# A nanobody against a helical face of bacteriohemerythrin

A surface that mixes hydrocarbon with charge poses a chemical problem: covering its nonpolar side chains also draws water away from neighbouring ionic groups, which then need new partners. The site considered here, on bacteriohemerythrin from *Methyloversatilis*, is such a surface. Its helices display valine, leucine, isoleucine and tryptophan among glutamates and arginines, and an adjoining loop carries an aspartate.

Target sequence: MSALTLKPEHVLGLPPMDDIHHEFMRLLAALDDAPDAGQLPVLDALLAHTEAHFAQEDVWMDASDFPPMHCHRGEHERVLEVLHEVRRLAAGGDHGIVRTLVRELPQWFEHHASTMDTVLAEHIAATGYIAETTLDGLVTT

Starting nanobody (VHH) sequence: QLQLVESGGGLVQAGGSMRLSCAASRNIEDYVTGWHRQAPGKQRELVAKIIDGTTEYADSVKGRFTISRDNTKNTVYLQMNSLKVEDTAVYYCAAWRLLGRDSYWGQGTQVTVSS

All structures and outcomes below are computed predictions rather than measurements, and real binding may differ. Residues are numbered sequentially along each chain, without an antibody numbering scheme. Each variant is made from, and compared with, the current lead, meaning the best design up to that point.

## The CDR3 tip and CDR2

Introduced into the starting binder, L to W at position 99 is a large setback for predicted binding. Binder L99, in CDR3, lies among target V79, V82, E104, L105 and W108, while its backbone hydrogen-bonds to target R78 and E104. With tryptophan, the binder can no longer be placed reliably on the target. The indole is probably too large for a recess that accommodates leucine, and the starting design remains the current lead.

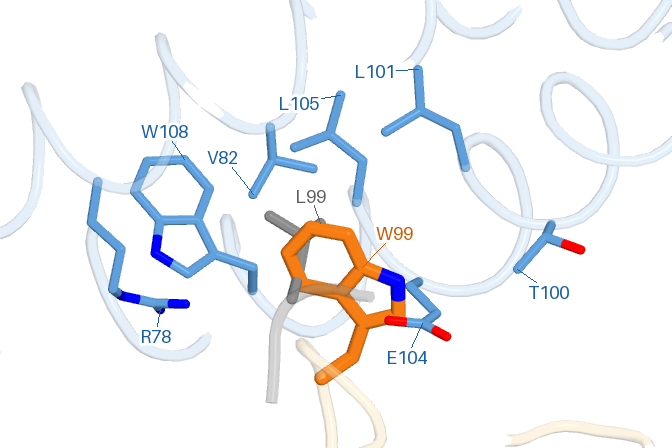
L to W at position 99, laid onto the earlier pose, with the old side chain gray, the new one orange and target residues including V82, L105 and W108 blue. Here and below, any dashes link polar atoms that lie close in one sampled model; the discussion ignores those that don't recur across predictions.

The variant combining I to L at position 51 with D to L at position 52 is predicted to bind far less tightly than the current lead. In the unchanged CDR2, I51 rests against target L89 and I97, and D52 hydrogen-bonds to the backbone of target I97 while lying near the like charge of target D94. The variant gives no dependable complex and is dropped. Leucine cannot supply that side-chain hydrogen bond, although altered branching at position 51 could also be responsible.

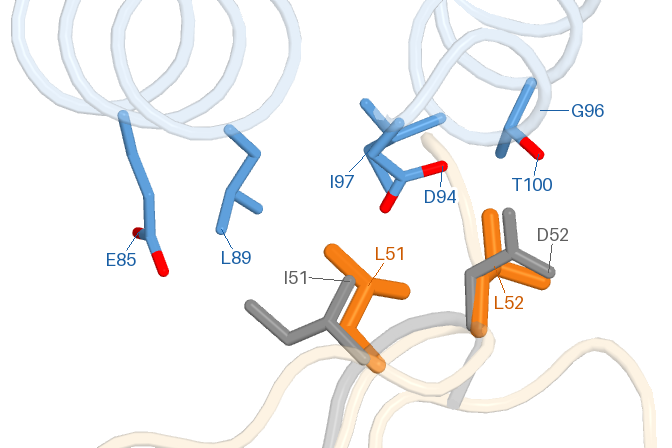
I to L at position 51 and D to L at position 52, laid onto the earlier pose near target L89, D94 and I97.

G to E at position 53 yields a tighter binder in the model and is carried forward. The glycine has no persistent contact, and the glutamate only grazes target D94, while binder G100 gains a backbone hydrogen bond to target R78. Placing one acid beside another offers no obvious attraction, so the benefit may come from restricting a flexible CDR2 turn.

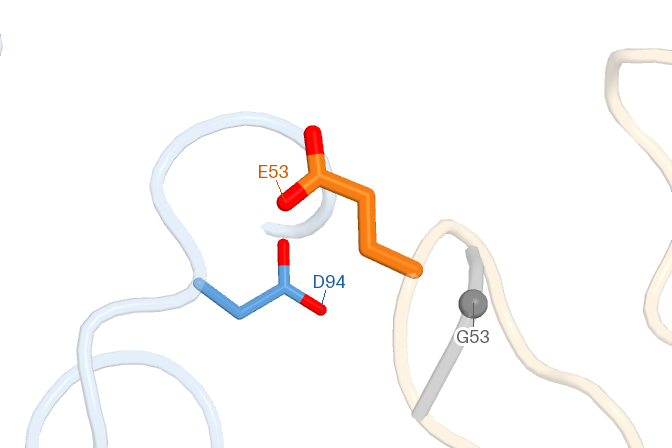
G to E at position 53, beside target D94.

Versus the current lead, the variant with K to Y at position 49 is predicted to be a much weaker binder. Binder K49, in CDR2, forms a salt bridge with target E85, whereas the tyrosine variant has no well-defined binding mode. Loss of the charge or a poor fit of the ring could explain this, and lysine is retained.

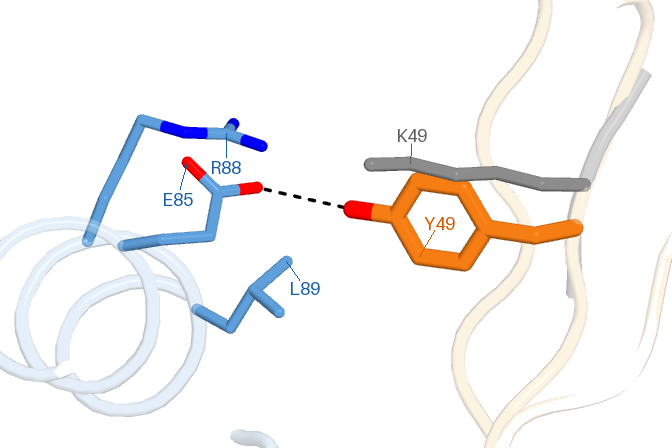
K to Y at position 49, with target E85, R88 and L89.

D to S at position 52, together with T to S at position 54, is likely an improvement in modelled binding. S52 preserves the hydrogen bond to the backbone of target I97 and replaces the charge repulsion with target D94 by a hydrogen bond. Position 54 trades contact with target L89 for its own hydrogen bond to D94, and the backbone of binder E53 now bonds to that aspartate too. Small neutral donors appear well suited to surrounding the carboxylate. Both serines enter the current lead, with their separate contributions unresolved.

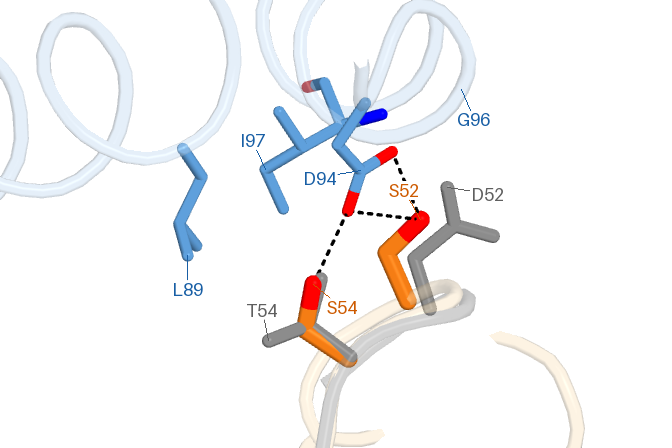
D to S at position 52 and T to S at position 54, with target L89, D94, G96 and I97.

## CDR1 and the flanks of the hydrophobic patch

Introduced into CDR1, V to Y at position 32 is a setback for predicted binding and is not kept. The valine makes no lasting contact with the target. Tyrosine reaches target I97, but binder L98 loses its contact with that same residue, which suggests that the ring displaces existing packing.

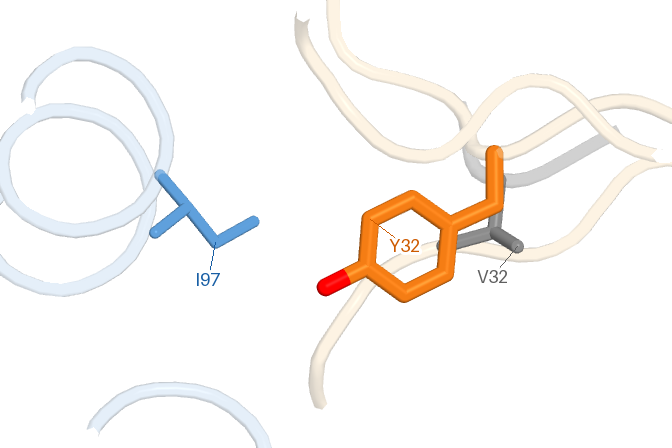
V to Y at position 32, with target I97.

The variant carrying S to Y at position 52 and R to D at position 101 is expected to bind less tightly than the current lead. Y52 lies against target G96 and I97 and hydrogen-bonds to target T100, but gives up the serine's bonds to D94 and the I97 backbone. Binder E53 also disengages from D94. In CDR3, R101 pairs with target E75, whereas the aspartate finds no stable partner. Either loss could account for the result, and neither substitution is kept.

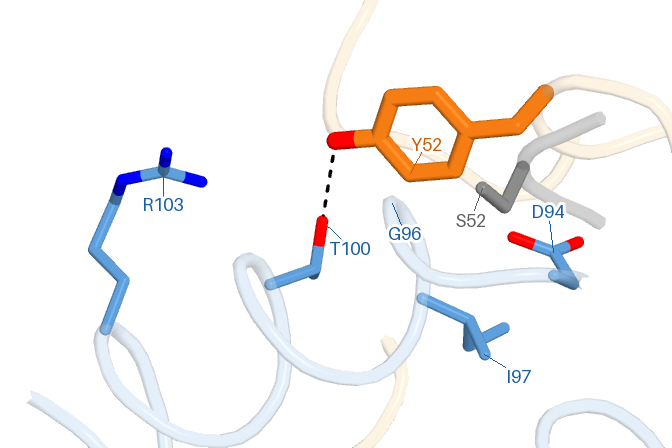
S to Y at position 52, with target D94, G96, I97, T100 and R103.

K to V at position 49 and L to Y at position 98, applied together, yield a far looser binder in the model. In the current lead, K49 pairs with target E85, and L98 of CDR3 nestles among target V82, V86, I97, T100 and L101. No reliable complex emerges for the variant, which is discarded. A phenol may fit this largely aliphatic patch poorly, but its effect cannot be separated from the removal of the lysine.

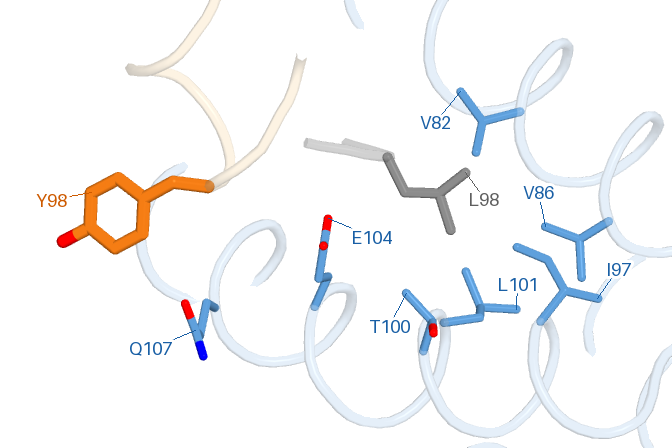
L to Y at position 98, laid onto the earlier pose among target residues including V82, V86, I97 and L101.

Versus the current lead, the variant with D to N at position 102 is predicted to be about as good a binder. Neither side chain engages the target consistently, so the charge at this CDR3 position seems to matter little. The aspartate stays.

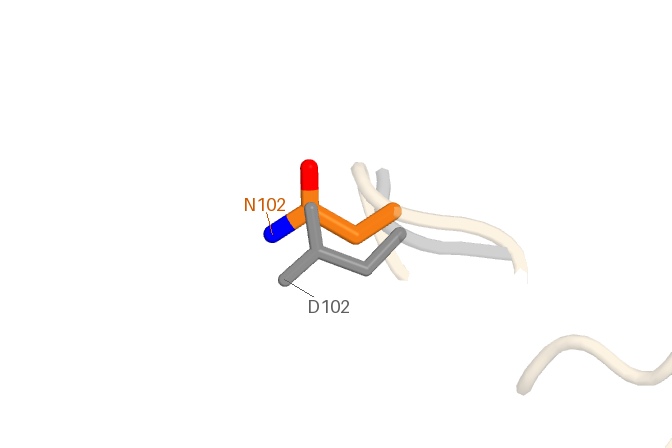
D to N at position 102, with no target residue near enough to be drawn.

## The CDR2 turn and the target loop

E to Q at position 53 is likely neutral for modelled binding, and glutamate is retained. Glutamine keeps both the backbone hydrogen bond and the packing with target D94. Because removing the like charge brings no evident gain, this position probably acts through its backbone more than through its terminal group.

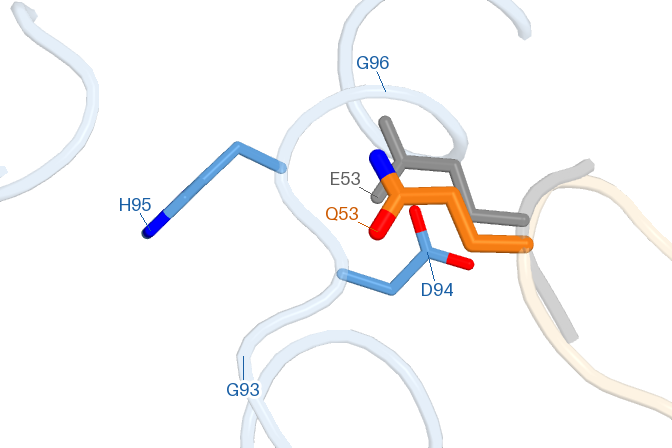
E to Q at position 53, with target G93, D94, H95 and G96.

Introduced into the same turn, S to Y at position 54 is a large setback for predicted binding. The ring leans on target L89, but the serine's hydrogen bond to target D94 disappears. Binder E53 also loses its hold on D94, and binder S52 its packing against target I97. The added bulk appears to unseat the whole turn, and serine stays.

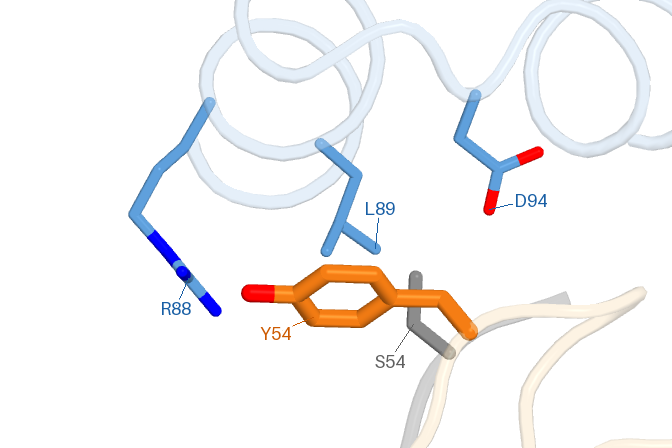
S to Y at position 54, with target R88, L89 and D94.

## CDR1 and the helical face

The variant with T to V at position 33 is predicted to bind more tightly and becomes the current lead. Neither residue at this CDR1 position makes a sustained target contact. Elsewhere, binder D30 gains packing and a hydrogen bond with target T100, while approaching the like charge of target E104. The salt bridges from binder K49 and E56 to target E85 and R88 are lost, as is the contact of binder I51 with target L89. Exchanging a hydroxyl for a methyl may reposition CDR1, but the contacts do not clearly explain the net gain.

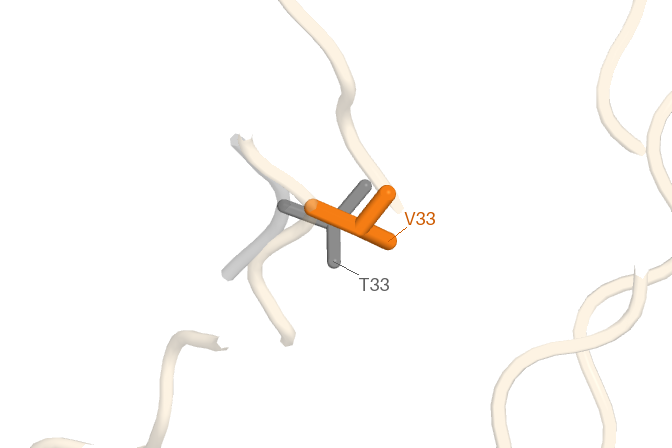
T to V at position 33, with no target residue close enough to appear.

E to Y at position 29, applied with L to Y at position 98, yields a looser binder in the model, and both are dropped. E29 only brushes target R103, and Y29 remains similarly peripheral. Y98 keeps target V82 and V86, reaches I97 and hydrogen-bonds to E85, but loses the leucine's contacts with target T100 and L101. The salt bridge of binder K49 returns. These gains may not repay the lost aliphatic packing, although position 29 could share the cost.

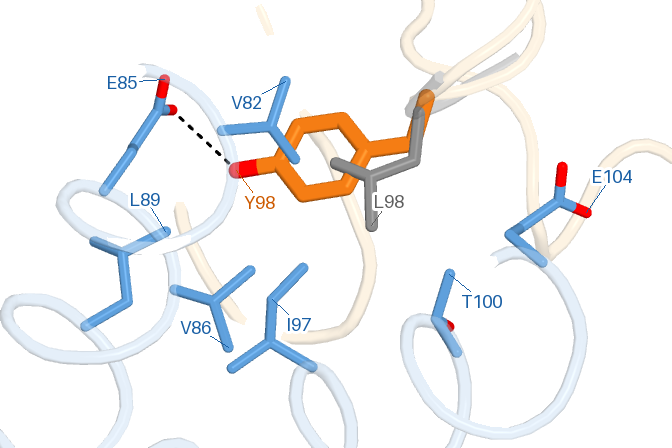
L to Y at position 98, with target residues including V82, E85, V86, I97 and T100.

## Polar contacts of CDR2 and CDR3

Versus the current lead, the variant with S to Y at position 52 and S to P at position 54 is predicted to be much the weaker binder. The serines' hydrogen bonds to target D94 and the I97 backbone vanish, leaving Y52 against target G96 and P54 without a regular partner. Proline has neither a hydroxyl nor a backbone NH to donate. Binder D30 also leaves target T100, and renewed backbone bonds from binder L98 and L99 to target E104 apparently do not compensate. Both serines are retained.

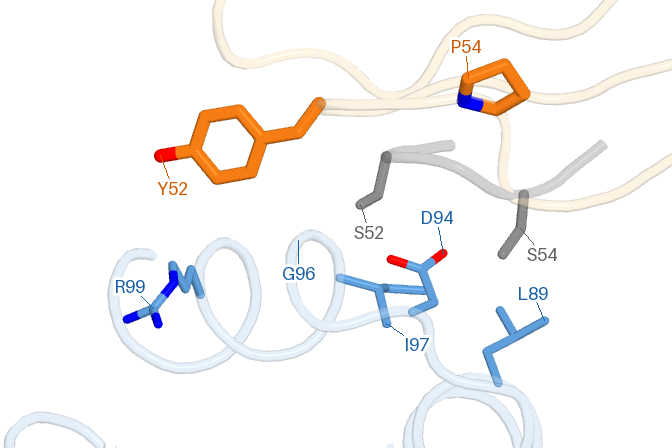
S to Y at position 52 and S to P at position 54, with target L89, D94, G96, I97 and R99.

E to G at position 53, combined with R to G at position 97, is likely a large setback for modelled binding and is not carried forward. G53 loses contact with target D94, and neighbouring S52 releases target I97. In CDR3, the salt bridge from binder R97 to target E104 gives way to a glancing contact. Both loops thus lose polar interactions and may become more flexible.

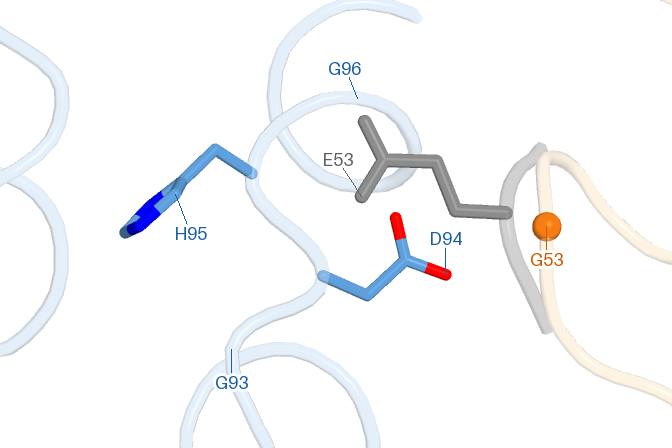
E to G at position 53, with target G93, D94, H95 and G96.

Introduced alone, R to G at position 97 is a setback for predicted binding, so arginine stays. Glycine makes no stable contact, and the missing salt bridge to target E104 is the probable cause. The penalty is smaller than that of the preceding pair, implying that glycine at position 53 carries a cost of its own.

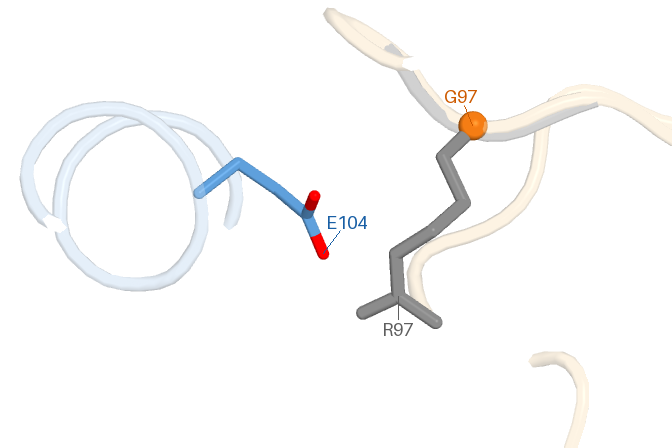
R to G at position 97, with target E104.

## The assembled interface

The best design overall carries T to V at position 33, D to S at position 52, G to E at position 53 and T to S at position 54. It is predicted to bind far better than the starting nanobody, and its interface is modelled with confidence.

Final sequence: QLQLVESGGGLVQAGGSMRLSCAASRNIEDYVVGWHRQAPGKQRELVAKIISESTEYADSVKGRFTISRDNTKNTVYLQMNSLKVEDTAVYYCAAWRLLGRDSYWGQGTQVTVSS

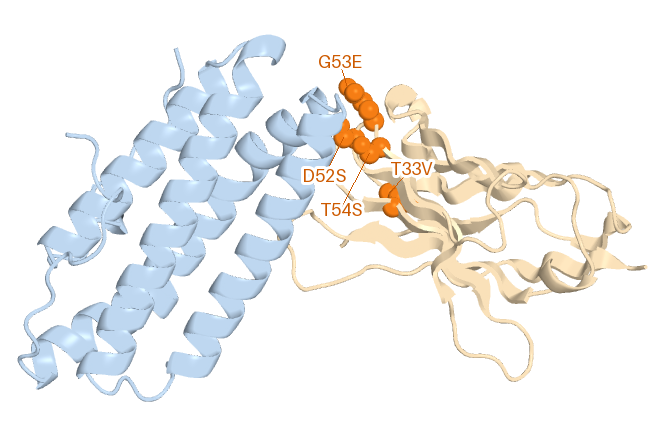
The whole final complex, with the target pale blue, the binder pale orange and the side chains that differ from the start as orange spheres.

The predictions favor leucines at binder positions 98 and 99 to cover the hydrophobic patch around target V82. Arginines flank them: binder R97 pairs with target E104, and binder R101, never changed alone, pairs with target E75. At the target loop, the preference is for small hydrogen-bond donors at positions 52 and 54 around target D94, with glutamate or glutamine rather than glycine between them. Valine is favored over threonine at position 33, apparently indirectly, in a design where binder D30 meets target T100 and R103.

The same predictions argue against aromatic bulk at positions 32, 49, 54 and 99. Tyrosine at 52 or 98, leucine at 52 and proline at 54 also appear unfavorable, although each occurs only in paired substitutions. Across these variants, the extra contact offered by a large side chain does not appear to repay the close aliphatic packing or the hydrogen bonds that it disturbs.